Q: The target is tubulin-specific chaperone A from Bacillariophyta: MPRQATKADPQKQLMIKVKACQRLIKEAAYYEKETKENEERLQKMKDEQKDPYDIKKFEEVLGESQMMIPESIGRRDKALDDLRDFVSVLEKDEAENNDLMTCEWMVEAKKLAPSEKKTADEGEDVAITAVDGLAEGEAF

The starting minibinder is: SSSAIRKILKALLEIAYEIDGDEDDIEVLRWFDELDEEDFDEYFIEFVLRVIRRKIRIREIEKRSQ

A: All structures and outcomes here are computed, and none has been confirmed by experiment.

Q: Where is the binder mutant Asp39Glu + Tyr43Ser predicted to land relative to the start?

A: Above it, so both swaps are kept. The longer Glu39 rests against the target's Lys19, which Asp39 only grazed. On helix 3, Ser43 gives up tyrosine's packing against the target's Leu24, Glu27 and Arg75, a loss that leaves the gain hard to explain.

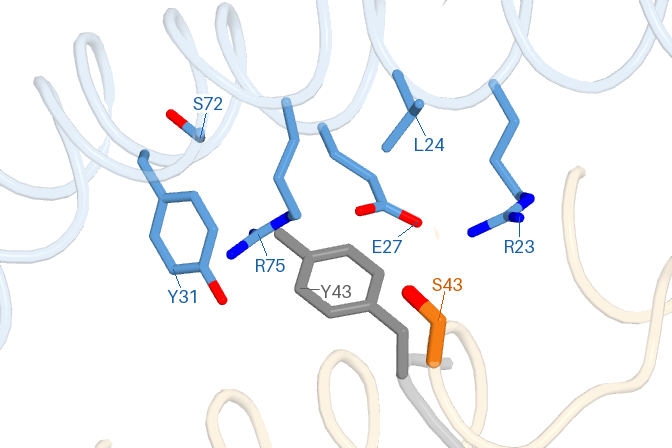
Tyr43Ser near the target's Arg23, Leu24, Glu27 and Arg75, with the old side chain gray, the new one orange and target residues blue. Each close-up shows one of several predicted models, with close polar atoms joined by dashes; the discussion ignores those that don't recur across predictions.

Q: Characterise the predicted binding of Phe47Tyr + Arg54Glu.

A: Impaired, and the binder sits differently. Position 47 leaves the target's Glu27, Tyr30 and Tyr31 for Ala20, while the reversed charge at 54 pairs with the target's Arg75 instead of Glu34. Repulsion from that glutamate may contribute to the shift.

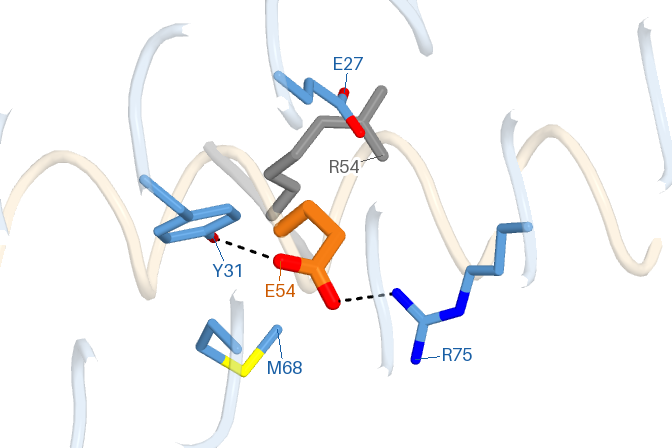
Arg54Glu near the target's Tyr31 and Arg75, with the old binder laid onto the new pose.

Q: What binding change is predicted for Trp31Met + Glu38Asp?

A: None, and neither swap is kept. On helix 2, Met31 still lies against the target's Lys26 and Glu27, trading Tyr30 for Arg23. The shorter Asp38 preserves the salt bridge to the target's Lys12.

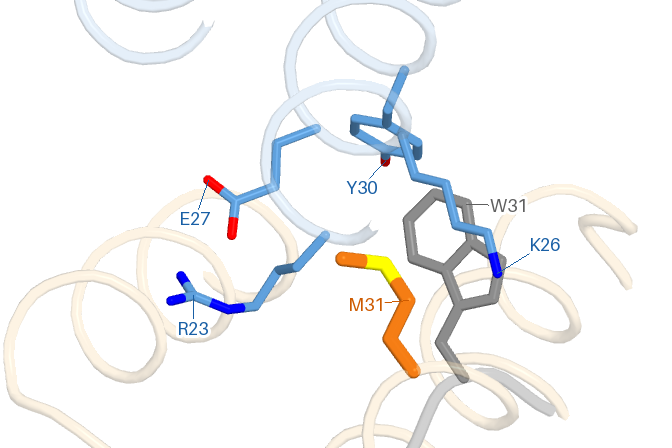
Trp31Met beside the target's Arg23, Lys26, Glu27 and Tyr30.

Q: Does Asp24Leu + Val28Ile + Glu39Val make the modelled binder less sticky?

A: No, stickier, and all three carry forward. Leu24 sacrifices a salt bridge to the target's Lys33 but adds packing on Glu34 and removes a negative charge near Glu37, plausibly a good trade. Ile28 stays on the target's Tyr30. In the loop, Val39 adds contact with the target's Ala20 and a backbone hydrogen bond to Arg23.

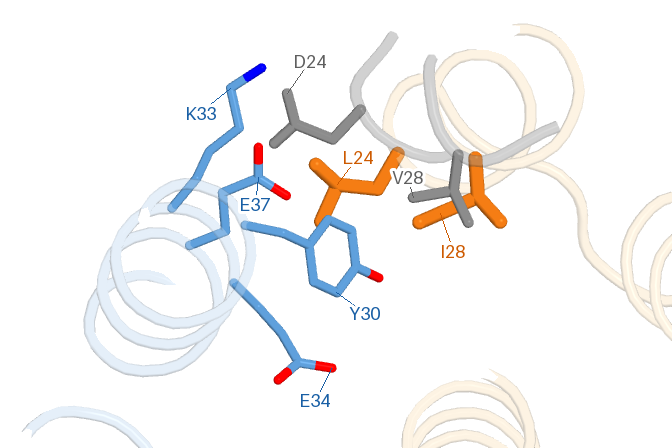
Asp24Leu + Val28Ile beside the target's Tyr30, Lys33, Glu34 and Glu37.

Q: Should I expect Val51Thr + Ile61Leu to boost binding?

A: No, expect a decline. Thr51 still meets the target's Tyr30, and Leu61 its Lys57 and Phe58, so the contacts offer no clear cause. Added polarity or altered branching may fit these aromatic neighbours less well.

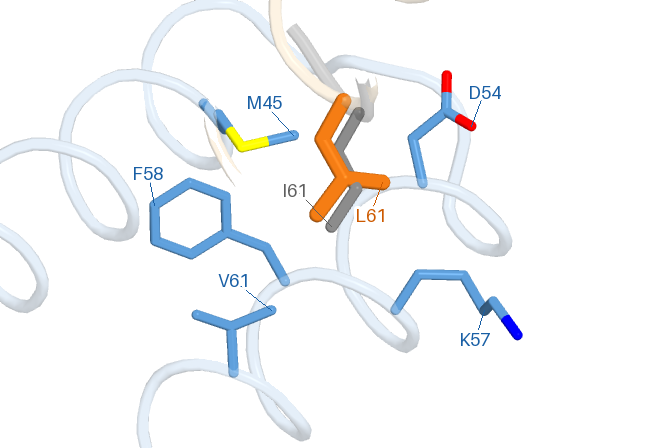
Ile61Leu near the target's Asp54, Lys57 and Phe58.

Q: Does Phe47Lys + Arg64Lys compromise predicted binding?

A: Yes, it does. Lys47 forms a salt bridge with the target's Glu27, but abandons Tyr30 and Tyr31 and approaches the positive Arg75. Lys64 loses arginine's bridge to the target's Asp54. The new charge pair apparently cannot repay these losses.

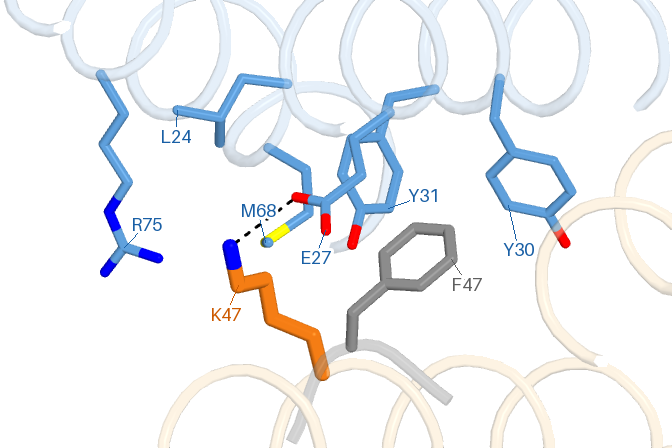
Phe47Lys among the target's Glu27, Tyr30, Tyr31 and Arg75.

Q: Where is Phe44Glu + Arg54Asn predicted to land against the best design so far?

A: Below it. Glu44 pairs with the target's Arg23 but sits near the like-charged Glu27. The short, neutral Asn54 keeps contact with the target's Val61 and Ser65 yet loses the bridge to Glu34, a likely cost.

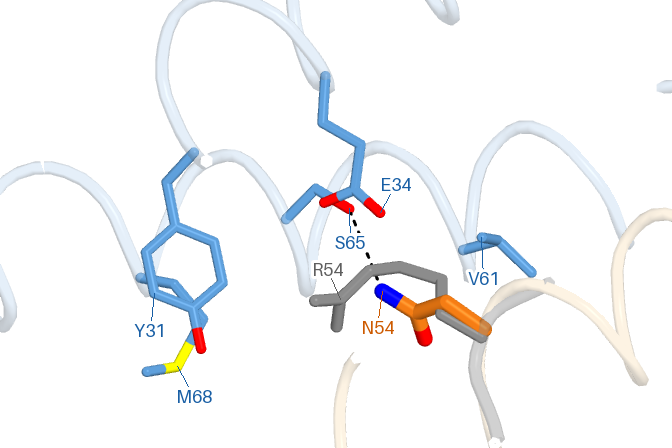
Arg54Asn near the target's Glu34, Val61 and Ser65.

Q: How would you characterise predicted binding with Leu24Lys + Trp31Met?

A: Improved, and both are kept. Lys24 retains leucine's packing on the target's Tyr30, Lys33 and Glu34, and its charged tip reaches Glu37 for a salt bridge. Met31 touches only the target's Lys26. Since Trp31Met appeared in a neutral mutant earlier, lysine is the likelier contributor, though it is not isolated.

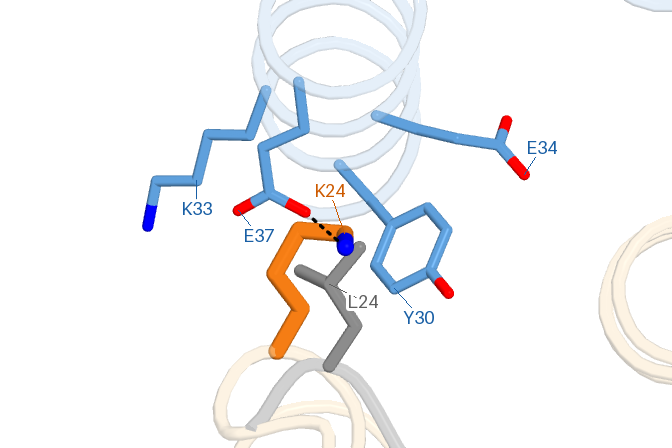
Leu24Lys beside the target's Tyr30, Lys33, Glu34 and Glu37.

Q: A verdict on the predicted binding change with Glu27Ile + Ser65Asn?

A: None, so both are dropped. Ile27 loses the salt bridge to the target's Lys26 but still leans on that residue. Asn65 preserves the hydrogen bond to the target's Asp54 and adds contact with Lys50.

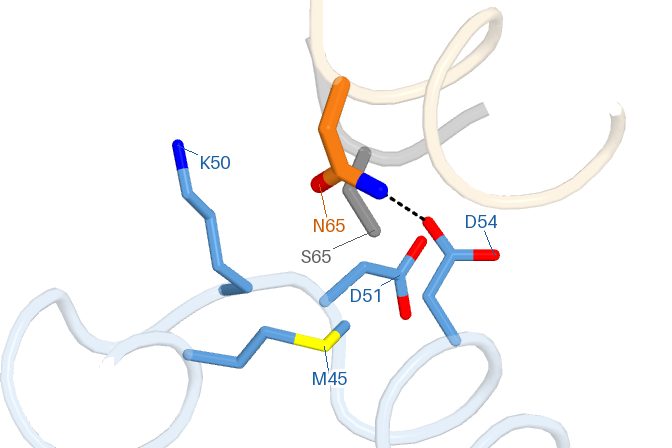
Ser65Asn near the target's Lys50 and Asp54, with the old binder laid onto the new pose.

Q: With Lys24Leu + Glu27Ile, is the binder predicted to become less sticky?

A: Yes, less sticky. Leu24 touches the same target residues as lysine but cannot pair with Glu37, and Ile27 comes away from the target's Lys26. Helix 2 thus loses both salt bridges, which may explain the decline.

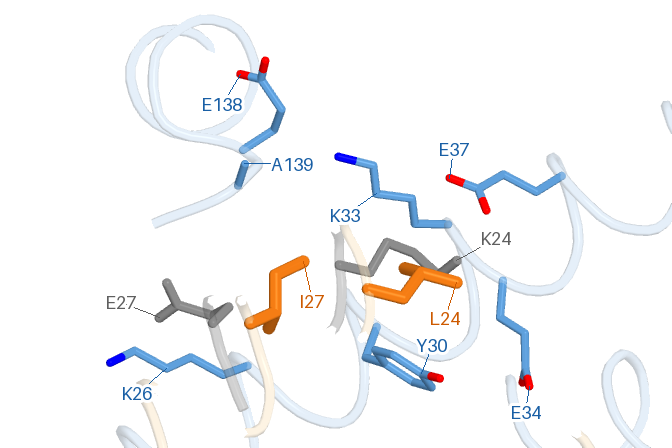
Lys24Leu + Glu27Ile near the target's Lys26, Tyr30, Lys33 and Glu37.

Q: Is a boost in binding likely from Lys24Gln + Ser43Asp?

A: No, a decline is predicted. Gln24 keeps the target's Tyr30 and Lys33 but loses Glu34 and Glu37, suggesting that polarity cannot replace lysine's reach and charge. Asp43 merely brushes the target's Arg23 and Arg75.

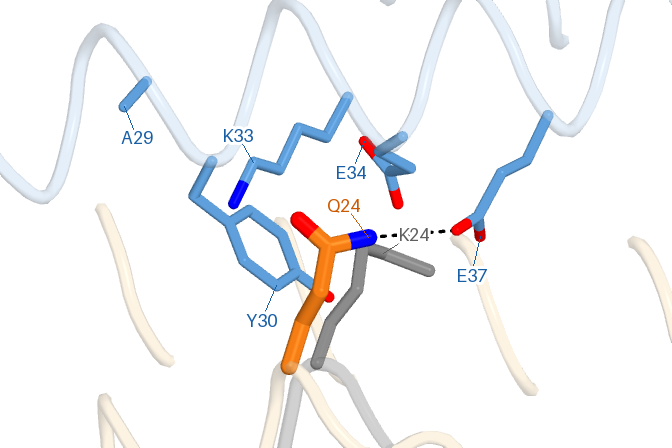
Lys24Gln beside the target's Tyr30, Lys33, Glu34 and Glu37.

Q: Does Lys24Met + Phe47Tyr + Ile58Leu compromise binding in the prediction?

A: Yes, severely. Met24 loses the target's Glu34 and Glu37, and Leu58 holds its Phe58 but loses Val61. Tyr47 keeps phenylalanine's partners, while the binder's Arg54 lets go of the target's Val61 and Ser65. The damage may be spread over both helices.

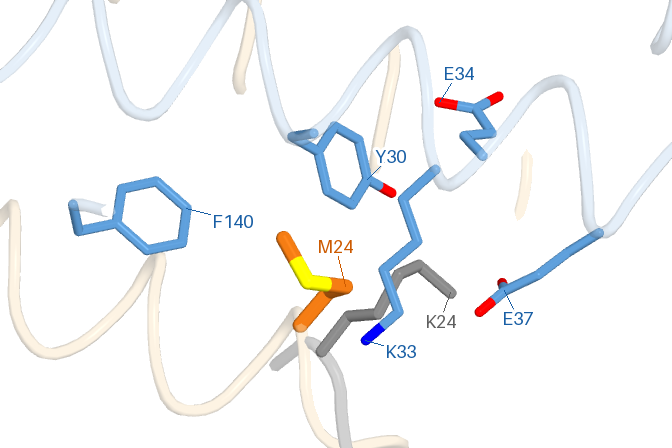
Lys24Met beside the target's Tyr30, Lys33, Glu34 and Glu37.

Q: Where does the prediction place Glu23Asp + Glu27Ile + Val51Ala?

A: Below the best design so far. Position 23 has no lasting target contact either way, and Ile27 forfeits the bridge to the target's Lys26. Ala51 still touches the target's Tyr30, though a lone methyl group probably covers the ring less well.

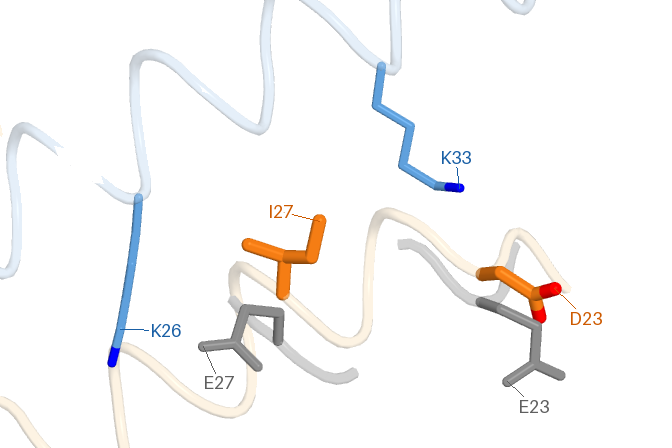
Glu23Asp + Glu27Ile with the target's Lys26 and Lys33.

Q: Characterise the binding expected of Phe44Leu + Arg64Met.

A: Impaired. Leu44 stays against the target's Arg23, but uncharged Met64 cannot form arginine's salt bridges to the target's Asp51 and Asp54. That acidic spot seems to suit arginine, though neither swap is isolated.

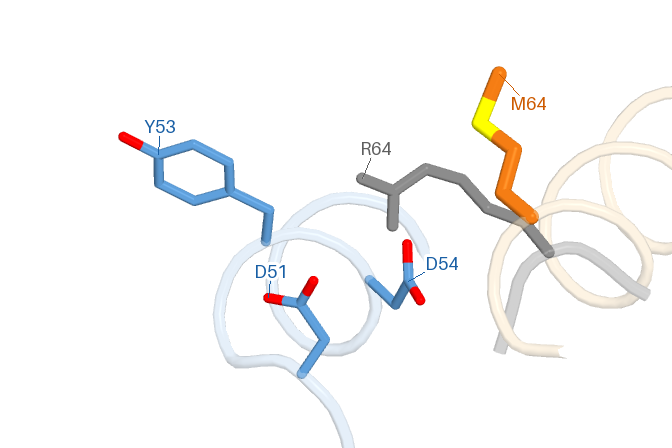
Arg64Met near the target's Asp51, Tyr53 and Asp54.

Q: How does predicted binding change with Glu38Met + Asp41Gln?

A: It doesn't, and neither swap is kept. The loop loses its salt bridges to the target's Lys12, Lys19 and Arg23, while the binder's Ser43 gains a hydrogen bond to that arginine. These bridges may contribute little, perhaps because water competes for the charges.

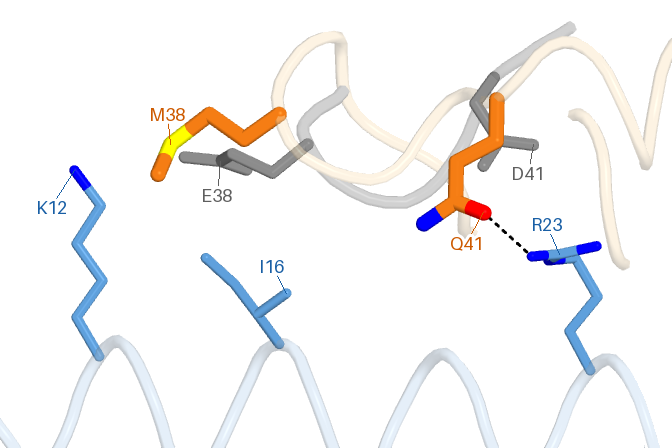
Glu38Met + Asp41Gln near the target's Lys12, Ile16 and Arg23.

Q: Does Lys24Leu + Arg57Thr leave the modelled binder less sticky?

A: Yes, far less. Leu24 loses the target's Glu34 and Glu37, and Thr57 keeps its Val61 but cannot pair with Glu64. The binder's Arg53 takes up that pairing, apparently without making up for the two lost positive charges.

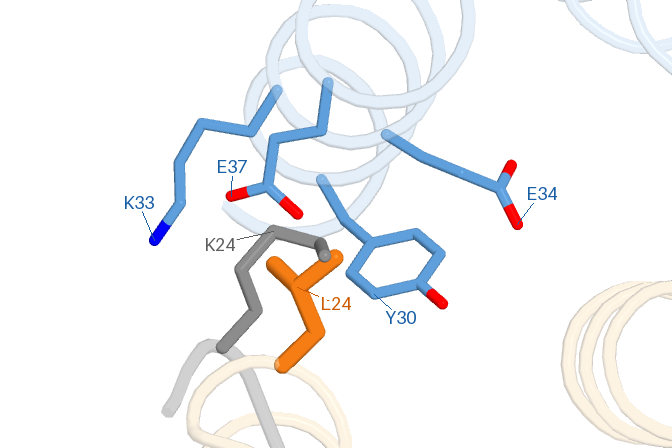
Lys24Leu beside the target's Tyr30, Lys33, Glu34 and Glu37.

Q: Should I expect Asp22Arg + Met31Arg to boost binding?

A: No, expect a steep decline. Arg22 pairs with the target's Glu37 but crowds its Arg41, and Arg31 pairs with the target's Glu27 but crowds its Arg23. The binder's Lys24 also loses its packing on the target's Tyr30, Lys33 and Glu34. Repulsion and lost packing probably outweigh the new bridges.

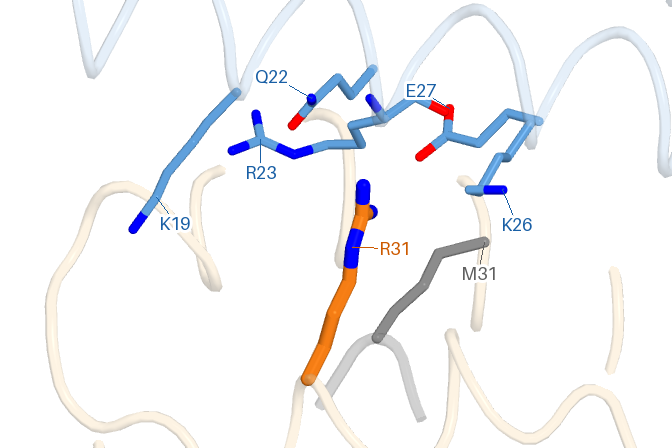
Met31Arg near the target's Arg23, Lys26 and Glu27.

Q: Is Phe47Gly + Val51Asn predicted to compromise binding?

A: Yes, greatly. Gly47 has no side chain to lay against the target's Glu27, Tyr30 and Tyr31, and polar Asn51 leaves Tyr30. This strips hydrophobic cover from the tyrosines, and glycine may also loosen helix 3.

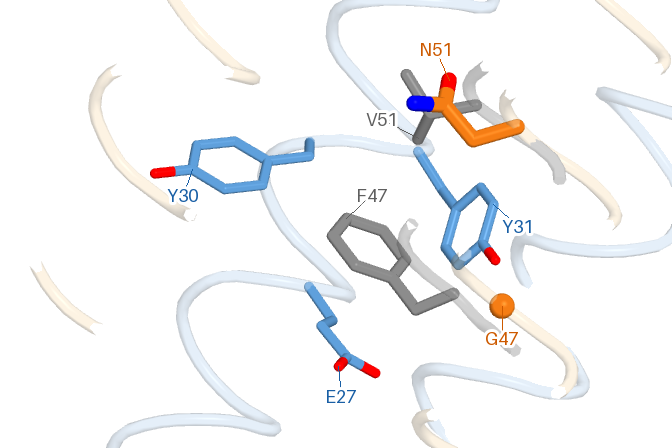
Phe47Gly + Val51Asn beside the target's Glu27, Tyr30 and Tyr31.

Q: Where is Leu12Arg + Phe32Ile predicted to land against the best design so far?

A: Far above it, and both are kept. Neither position, on helices 1 and 2, steadily touches the target before or after, so direct contacts cannot explain this. The binder's Val39 and Ser43 regain hydrogen bonds to the target's Arg23, hinting at a change in how the binder's fold presents them.

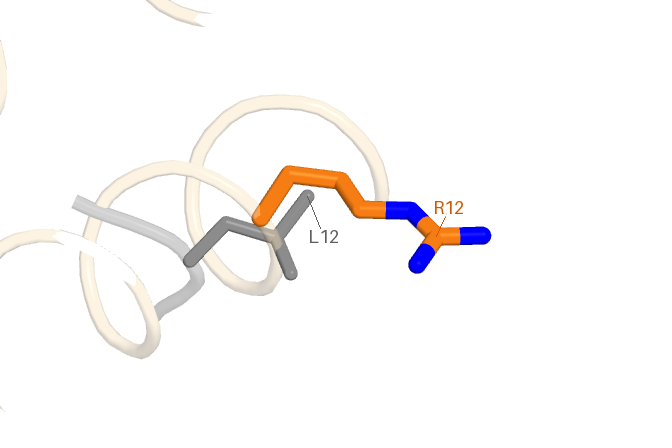
Leu12Arg, with no target residue close enough to be drawn.

Q: Which design comes out best overall?

A: That last mutant, predicted to bind far better than the start. It carries Leu12Arg + Asp24Lys + Val28Ile + Trp31Met + Phe32Ile + Asp39Val + Tyr43Ser.

Its sequence is: SSSAIRKILKARLEIAYEIDGDEKDIEILRMIDELDEEVFDESFIEFVLRVIRRKIRIREIEKRSQ

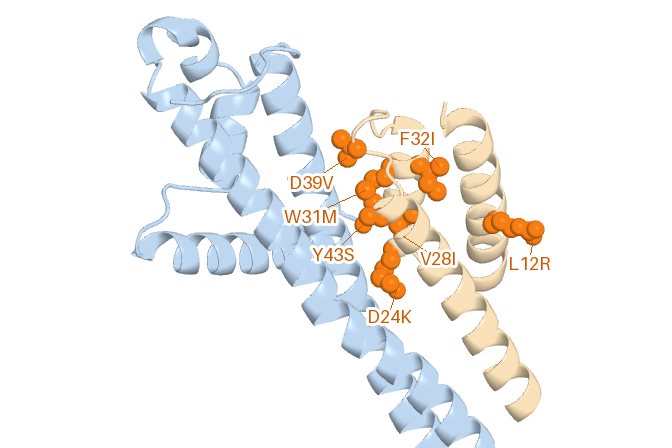
The final complex, with the target pale blue, the binder pale orange and side chains that differ from the start as orange spheres.

Q: What does this target want from a binder?

A: The predictions favor hydrophobic packing flanked by long, positive side chains, though swaps came in groups, so single preferences are inferences. The binder's Phe47, Val51 and Ile28 cover the target's Tyr30, with Phe47 also on Tyr31, while its Ile58 and Ile61 cover the target's Phe58. The binder's Lys24, Arg54, Arg57 and Arg64 pair with the target's Glu37, Glu34, Glu64 and Asp54, respectively. Around the target's Arg23, the favored design places Val39 and a small, hydrogen-bonding Ser43.

The predictions argue against shrinking the hydrophobic residues or making them polar, removing those positive charges, or adding salt bridges that bring like charges together. The acids at binder positions 38 and 41 appear more replaceable, and positions away from the interface, such as 12 and 32, deserve attention too.